A tyrosine on one strand of the target, the DUF6894 domain-containing protein from Devosia, offered an antibody both an aromatic ring to lean against and a hydroxyl for hydrogen bonding. The site extended from it across neighboring strands to a helix bearing several acidic side chains.

Target sequence: MPTYYFNVRQVNGTTTNETYAAEFADDEAARQEAGVAIAEMGRDTASLVGAMEFEVVVTTMNGHEIARRWARFVADDYR

Starting antibody Fv: VH: EVQLQESGPSLVKPSQTLSLTCSVTGDFITFYEWSWIRKFPGNKLEYMGYIAPIGLTGYHPSLKSRISITRDTSKNQYYLQLNSVTTEDTATYYCARNGFEYWGQGTSVTVSS VL: DIVLTQSPATLSVTPGDSVSLSCRASQSVSDNLHWYQQKSHESPRLLIKYASELASGIPSRFSGSGSGTDFTLSINSVETEDFGMYFCQQSDTRPYTFGGGTKLEIK

Co-folded model of the target and the binder:
């Protein structure tokens, strides 16, 4: 199975950036994983106040970007 | 405050599966990388593997054929499963958050007949 | 795997002495080298991160230096609470690895 690289950038007051390698059957499977990841990370922001950003970039072993998923969540409370 | 606590059996028989739970309070496990580390008799530490914020895992090559790290984000827990254990797997097992400022207290596991 | 070699294996000292512990990496880890203390029956405690940054709540008698392959943990004026095991750990290349440890014991 080919290897794909997932660069995960997360902003919540501070910025973190890590790259993870994983094997998937093909490009579409890797793209789907990025979409699932963004959705799952966004689910947990429901209990936060403020802003959070997530970005997942998927590249092949040859360095070709095949997907980018980005989301920003903002929760403001008013009184 | 972030707190981690390991739980699971203290005694496992050879050839069985070791299963441990790390319970996390004080933050969400989906926002960090979480690890399992073990300390053998003789004070040797081994980094066993991790689960990333995005749910992807990475394992020490020597364990890759028999280790699994999973999580349940609704319970804020992550798990270690180590198959086909031998007496060489006797160790104290720790869960820790990446950056390793936060460790659980450790759980002692003996593999013996 | 990157091998971290710690020396000496055991260091016997009297409280008040100043000491240095060595960690050598089998290849460059840049500054991605961290130091931990572990006392009997306790979890590891982060002392130094990124070769030289003092972790939160750690006394200033601890310091770290080095880069690349050669790293040193220094303890200025050892206190009785400092006896125990000391480990280095690299986070440059997966899998992350630990050194074999140095035992700091009372003479």
């Amino acid at each position: 199975m080919p290897t794909y690289y997932f660069n995960v950038r997360q902003v919540n007051g501070t910025t973190t950036n890590e790259t993870y390698a994983a094997e998937f059957a093909d490009d579409e499977a890797a793209r789907q994983e990025a979409g699932v990841a963004i959705a799952e990370m966004g689910r947990d922001t429901a209990s936060l106040v403020g802003a959070m950003e997530f970005e997942v970039v998927v590249t092949t072993m040859n360095g070709h970007e095949i997907a980018r998923r980005w989301a920003r969540f903002v929760a403001d409370d008013y009184r | 405050e972030v707190q981690l606590q390991e739980s699971g059996p203290s005694l496992v028989k050879p050839s069985q599966t070791l299963s441990l739970t790390c319970s996390v309070t004080g933050d969400f496990i989906t926002f960090y990388e979480w690890s399992w580390i073990r300390k053998f008799p003789g004070n040797k530490l081994e980094y066993m593997g991790y689960i990333a914020p995005i749910g992807l895992t990475g394992y020490h090559p020597s364990l890759k054929s028999r280790i699994s790290i999973t999580r349940d984000t609704s319970k804020n827990q992550y798990y270690l499963q180590l198959n086909s254990v031998t007496t060489e797997d006797t160790a104290t097992y720790y869960c820790a958050r990446n950056g390793f400022e936060y460790w659980g207290q450790g759980t002692s596991v003996t593999v013996s007949s | 795997d990157i091998v971290l070699t710690q020396s000496p294996a055991t260091l016997s000292v009297t409280p008040g002495d100043s000491v240095s512990l060595s960690c050598r990496a089998s290849q460059s880890v840049s500054d991605n080298l961290h130091w931990y203390q572990q006392k009997s029956h306790e979890s590891p405690r982060l002392l130094i991160k990124y070769a030289s940054e003092l972790a939160s709540g750690i006394p200033s008698r601890f310091s770290g230096s080095g880069s690349g392959t050669d790293f040193t943990l220094s303890i200025n004026s050892v206190e009785t609470e400092d006896f125990g095991m000391y480990f280095c750990q690299q986070s440059d290349t997966r899998p992350y690895t630990f050194g074999g440890g140095t035992k700091l014991e009372i003479k």

Every structure and every verdict on binding here came from computation, with no experimental measurement behind it. Residues are numbered sequentially along each chain, without an antibody numbering scheme. Antibody residues are marked VH or VL, and each variant was compared with the template, the best design up to that point.

The first variant changed VH Thr30 to Glu and VL Arg94 to Gln. The threonine had hydrogen-bonded to target Asp44, while the arginine only grazed target Glu18 and Tyr20. The pair was predicted to be severely damaging, and no reliable complex emerged. A carboxylate near target Asp44 and Glu40 may have been repelled, though the lost arginine could also have mattered.

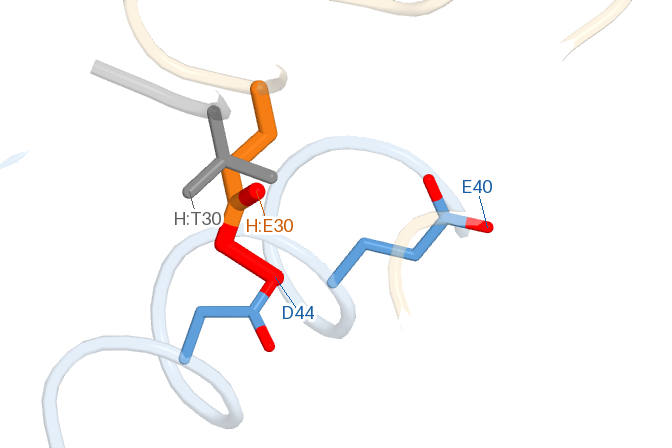
VH Thr30 to Glu beside target Glu40 and Asp44, with the old side chain gray, the new one orange and target residues blue. Dashes in these pictures mark polar contacts in a single prediction; only those that persist from model to model count as bonds in the text.

Next, VH Thr30 to Asp came with VH Tyr50 to Trp and VH Ala52 to Leu, altering the partner of target Asp44 and two residues resting against target Tyr20. The variant scored far below the template, with no trustworthy placement. Charge repulsion and crowding around the tyrosine were both plausible causes.

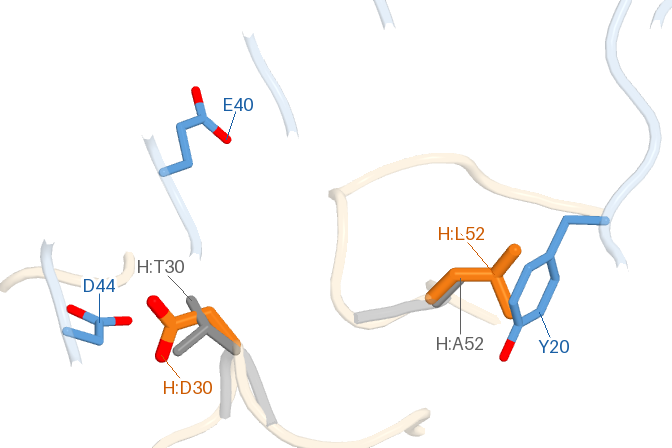
VH Thr30 to Asp and Ala52 to Leu, overlaid on the template's pose, with target Tyr20, Glu40 and Asp44.

VH Glu33 to Gln and VH Tyr50 to Thr replaced a hydrogen-bond partner of target Tyr20 and a ring lying against it. A large predicted loss followed, and the binding geometry became uncertain. Glutamine is a weaker acceptor than a carboxylate and threonine covers less surface than a ring, so either might have loosened the hold.

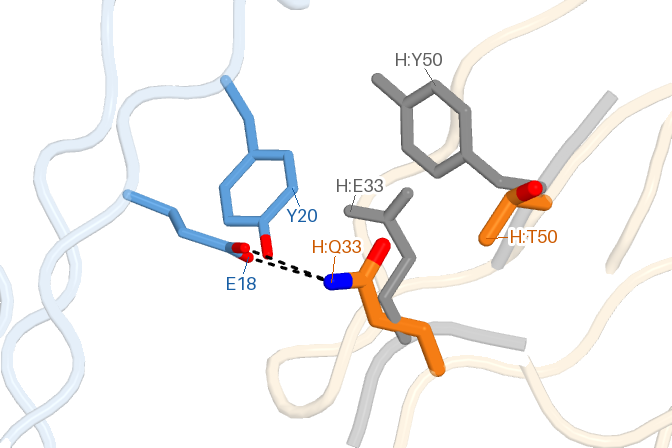
VH Glu33 to Gln and Tyr50 to Thr near target Glu18 and Tyr20.

Another variant combined VH Phe28 to Trp, at a contact with target Asp44, with VH Glu33 to Thr and VH Ala52 to Ser, both beside target Tyr20. These were predicted to weaken binding greatly and left no dependable model. Threonine was perhaps too short to preserve the glutamate's hydrogen bond.

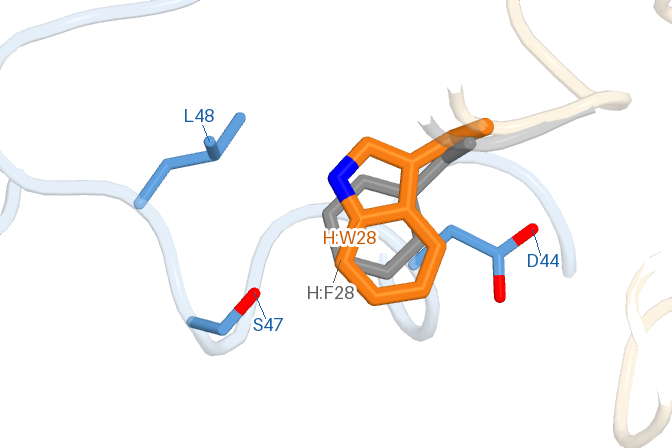
VH Phe28 to Trp near target Asp44, Ser47 and Leu48.

VH Phe28 to Ile and VH Glu33 to Lys were then joined by VH Ile54 to Pro. The first two had met target Asp44 and Tyr20, respectively, and the isoleucine had nestled among target Phe6, Val8, Tyr20 and Ala37. The result fell far below the template, without a settled pose. Lysine could not accept the hydrogen bond, and proline may have underfilled the hydrophobic patch or bent the loop.

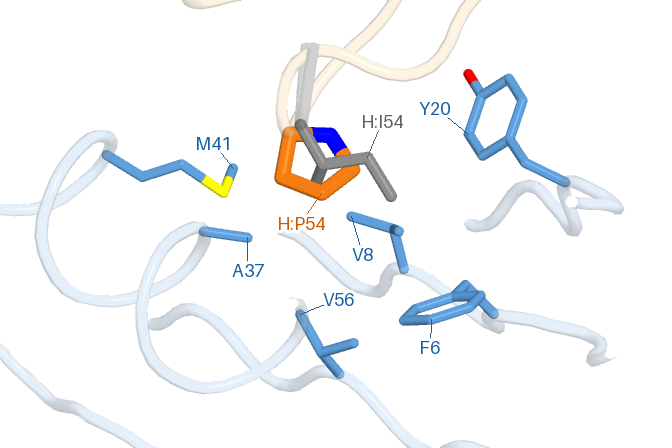
VH Ile54 to Pro, overlaid on the template's pose, among target Phe6, Val8, Tyr20, Ala37, Met41 and Val56.

VH Tyr50 to Phe and VH Ala52 to Ser altered two CDR-H2 residues that touched target Tyr20. Together they were predicted to be advantageous, and both entered the template. Each still touched the tyrosine, and VH Leu56 took over from VH Ile54 against it while leaving target Glu33. Keeping one side chain aromatic and the other small probably preserved the fit, although the contacts did not reveal which helped.

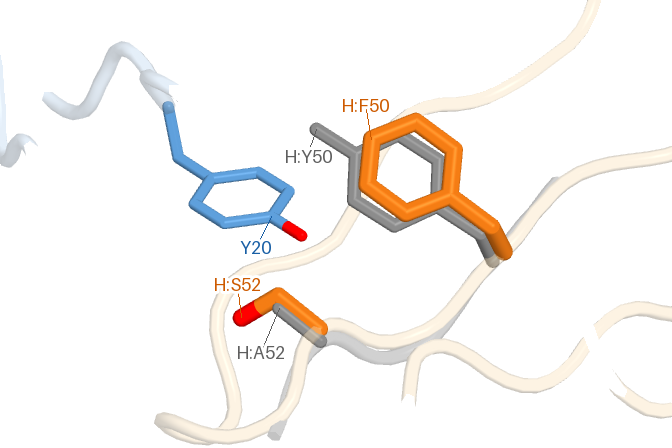
VH Tyr50 to Phe and Ala52 to Ser around target Tyr20.

The following variant carried VH Phe28 to Leu, against target Asp44, and VH Asn98 to Lys, at a CDR-H3 position with no lasting target contact. It brought a predicted gain and became the template. The leucine merely brushed target Asp44 and Ser47, but the lysine formed a salt bridge with target Glu18. That pairing plausibly outweighed the approach of the like-charged VH Glu33 to target Glu18 and the loss of a bridge between VH Arg71 and target Glu40.

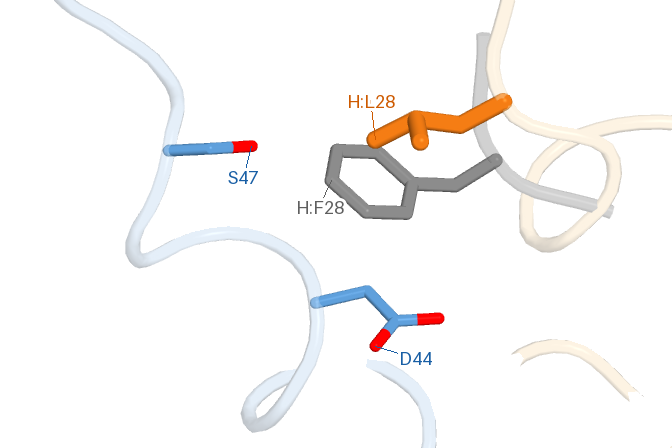
VH Phe28 to Leu beside target Asp44 and Ser47.

VH Thr30 to Asn changed a residue that touched target Met41 and hydrogen-bonded to target Asp44, while VH Ile54 to Leu changed the partner of target Phe6, Val8 and Ala37. This variant scored far below the template. Leucine retained those neighbors, whereas asparagine still touched target Asp44 but lost both the hydrogen bond and the methionine contact. That made the threonine's removal the likelier cause, though it was not tested alone.

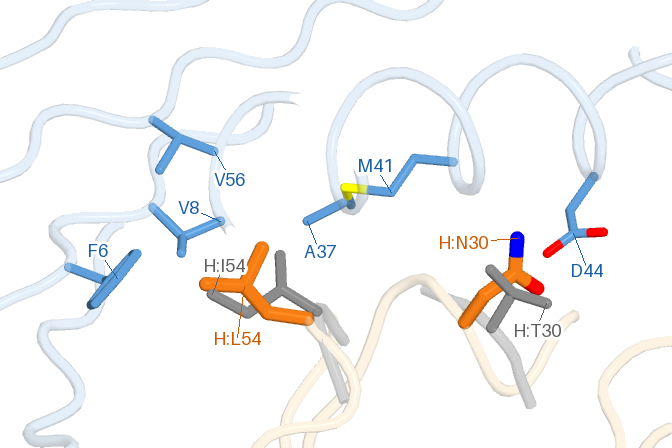
VH Ile54 to Leu and Thr30 to Asn with target Phe6, Val8, Ala37, Met41, Asp44 and Val56.

Three neighbors of target Tyr20 then changed together: VH Glu33 to Ile, VH Phe50 to Leu and VH Ser52 to Phe. The glutamate had supplied a hydrogen bond and the others close packing. The predicted loss was large, and the antibody could not be placed reliably. Extra hydrophobic bulk apparently did not compensate for the missing acceptor and may itself have caused crowding.

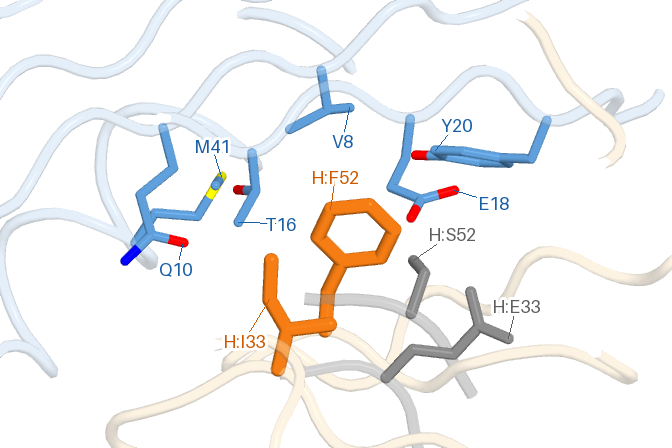
VH Ser52 to Phe and Glu33 to Ile near target Val8, Gln10, Glu18 and Tyr20.

VH Ile54 to Met, against target Phe6, Val8 and Ala37, was paired with VL Asp92 to Asn, which had no persistent target partner. The combination was predicted to weaken binding. Methionine kept the old contacts and reached target Val56, and the asparagine stayed uninvolved, so the contacts left the decline unexplained.

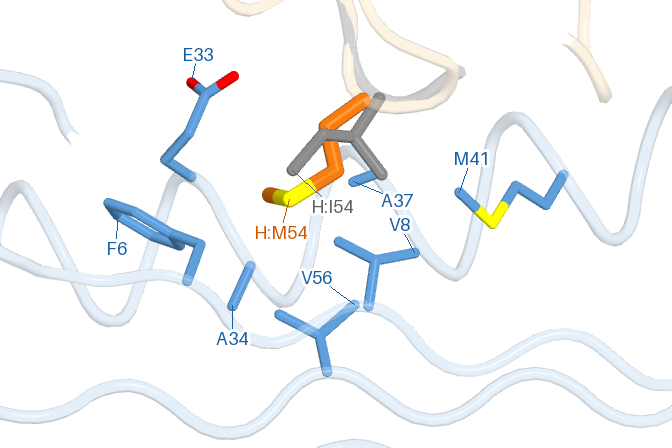
VH Ile54 to Met among target Phe6, Val8, Ala37 and Val56.

VH Ile54 to Met appeared again at that patch, now with VH Ile29 to Leu, a position lacking steady target contact. The pair was predicted to be tolerated, scoring about level, and the template stayed. Methionine added target Glu33 and Val56, VH Pro53 met target Gln10, and the VH Arg71 salt bridge returned. A backbone hydrogen bond to target Gln10 also passed from VH Phe31 to VH Thr30. More contacts thus did not guarantee a better prediction.

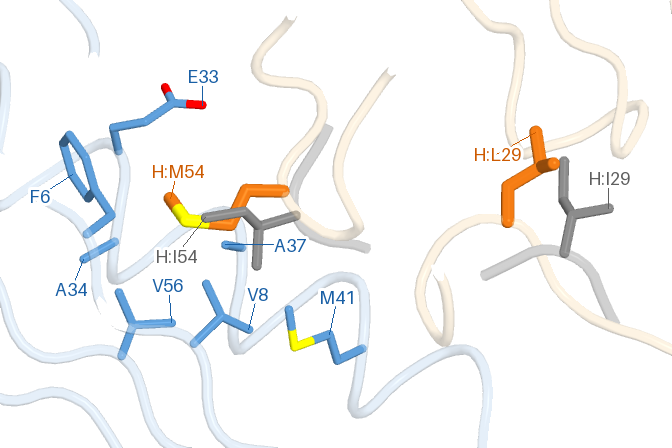
VH Ile54 to Met and Ile29 to Leu, with target Phe6, Val8, Glu33, Ala37 and Val56.

The next replacements were VH Phe31 to Trp, VH Ser52 to Tyr and VH Thr57 to Val. The phenylalanine had lain against target Asp44, Thr45, Leu48, Met52 and Phe54, the serine against target Tyr20, and the threonine had skimmed target Ala21. They were predicted to be strongly damaging and gave no credible complex. Either enlarged side chain could have overfilled its space.

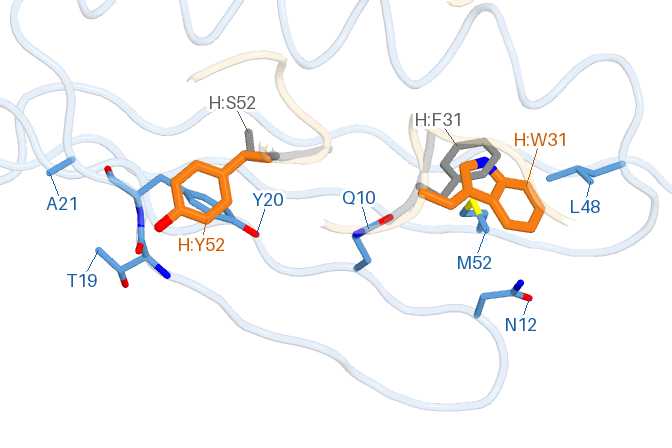
VH Phe31 to Trp and Ser52 to Tyr, overlaid on the template's pose, near target Gln10, Tyr20, Leu48 and Met52.

VH Thr30 to Ile, VH Pro53 to Gly and VH Ile54 to Val altered the contacts with target Met41 and Asp44, with target Tyr20, and with the hydrophobic patch, respectively. The variant landed far below the template, its orientation unresolved. Isoleucine lacked threonine's hydroxyl, and the two smaller residues probably left gaps.

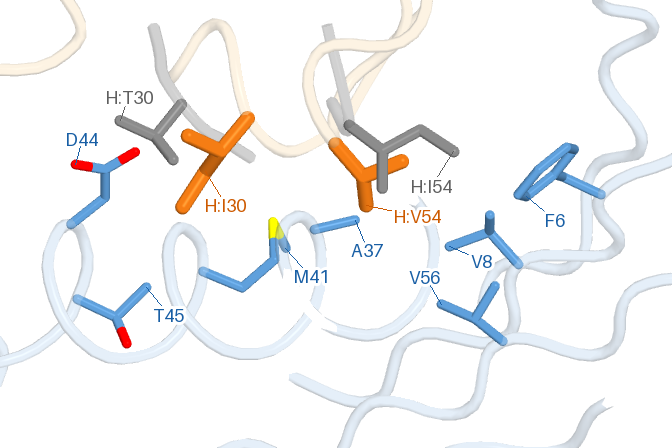
VH Ile54 to Val and Thr30 to Ile near target Phe6, Val8, Ala37, Met41 and Asp44.

VH Leu28 to Pro, where leucine only brushed target Asp44 and Ser47, was combined with VH Ile29 to Leu, still without a target partner, and VH Ile54 to Met at the hydrophobic patch. The set was predicted to strengthen binding, and all three were carried forward. Proline sat against target Asp44, and methionine again reached target Glu33 and Val56. VH Thr30 took over the backbone bond to target Gln10 and touched target Glu40, while VH Glu33 no longer crowded target Glu18. Because the other two replacements had been neutral together, proline appeared to make the difference in this setting, perhaps by stiffening CDR-H1.

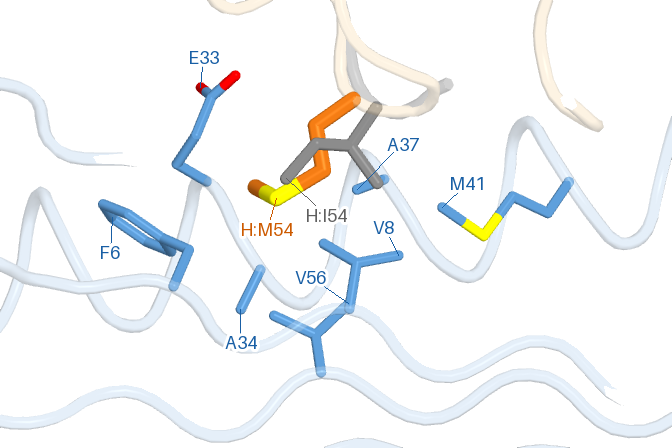
VH Ile54 to Met with target Phe6, Val8, Glu33, Ala37 and Val56.

VH Pro28 to Leu came next, with VH Thr30 to Lys and VL Arg94 to Lys. The proline had touched target Asp44, the threonine target Gln10, Glu40, Met41 and Asp44, and the arginine had by now formed a salt bridge with target Glu18. A large predicted loss resulted, with no convincing pose. Although lysine complemented the nearby acids, it was probably a poor fit for the threonine's compact hydrogen-bonding role.

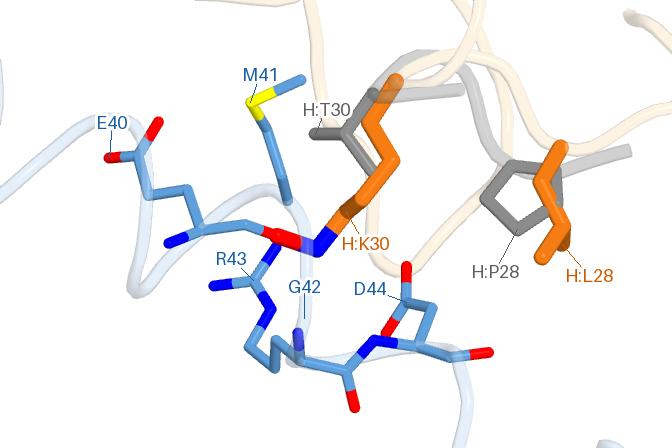
VH Thr30 to Lys and Pro28 to Leu along target Glu40, Met41, Arg43 and Asp44.

VH Phe50 to Asn and VH Pro53 to Gly removed two rings from target Tyr20, the proline having also touched target Val8 and Gln10. Binding was predicted to weaken sharply, and the modelled arrangement was unreliable. Reduced packing and a more flexible CDR-H2 were reasonable explanations.

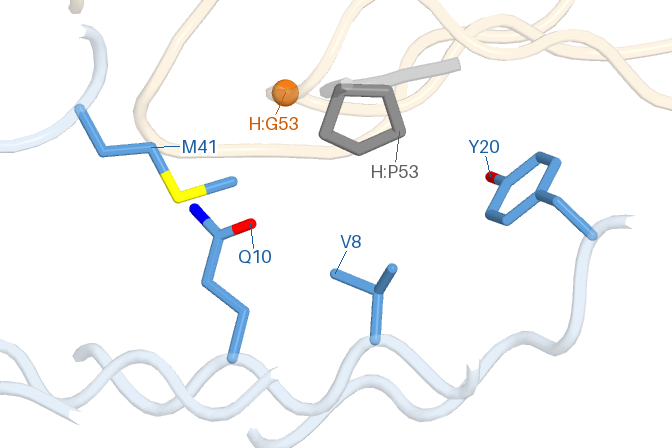
VH Pro53 to Gly near target Val8, Gln10, Tyr20 and Met41.

VH Glu33 to Asp and VH Ser52 to Gly shortened two partners of target Tyr20, while VL Arg94 to Glu reversed a charge paired with target Glu18. The variant scored far below the template. Aspartate kept the hydrogen bond but lay close to the like-charged target Glu18, glycine scarcely reached the tyrosine, and the salt bridge vanished. VH Met54 and Leu56 also lost target Val56 and Phe6, respectively. Poorer charge matching and looser packing probably outweighed new contacts elsewhere, including those of VH Tyr32 with target Gln10 and Thr16.

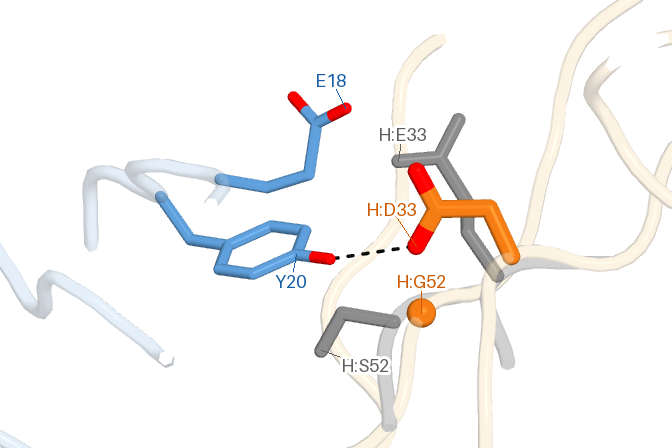
VH Glu33 to Asp and Ser52 to Gly beside target Glu18 and Tyr20.

The best design therefore carried VH Pro28, Leu29, Phe50, Ser52, Met54 and Lys98, with VL unchanged. It scored far above the starting antibody, and its interface was modelled with confidence.

Final sequence: VH: EVQLQESGPSLVKPSQTLSLTCSVTGDPLTFYEWSWIRKFPGNKLEYMGFISPMGLTGYHPSLKSRISITRDTSKNQYYLQLNSVTTEDTATYYCARKGFEYWGQGTSVTVSS VL: DIVLTQSPATLSVTPGDSVSLSCRASQSVSDNLHWYQQKSHESPRLLIKYASELASGIPSRFSGSGSGTDFTLSINSVETEDFGMYFCQQSDTRPYTFGGGTKLEIK

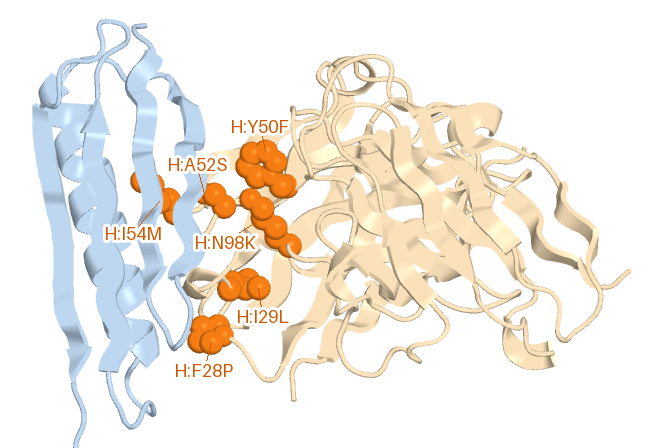
The whole final complex, with the target pale blue, the antibody pale orange and side chains differing from the start as orange spheres.

The predictions favored a close-fitting enclosure for target Tyr20: an acceptor at VH Glu33, an aromatic ring at VH Phe50, a small side chain at VH Ser52, and nonpolar cover from VH Pro53 and Leu56. They also favored hydrophobic side chains in two patches, with VH Met54 over target Phe6, Val8, Ala37 and Val56, and VH Phe31 against target Met52 and Phe54. Target Asp44 was best served by the compact hydroxyl of VH Thr30, with VH Pro28 alongside. Positive charges suited the other acids, VH Lys98 and VL Arg94 meeting target Glu18 and VH Arg71 meeting target Glu40.

Since replacements came in groups, the warnings applied less firmly to any single position. The predictions disfavored variants that replaced VH Thr30 or Glu33, put bulk at VH position 52, stripped the rings from VH positions 50 or 53, or removed the arginine facing target Glu18.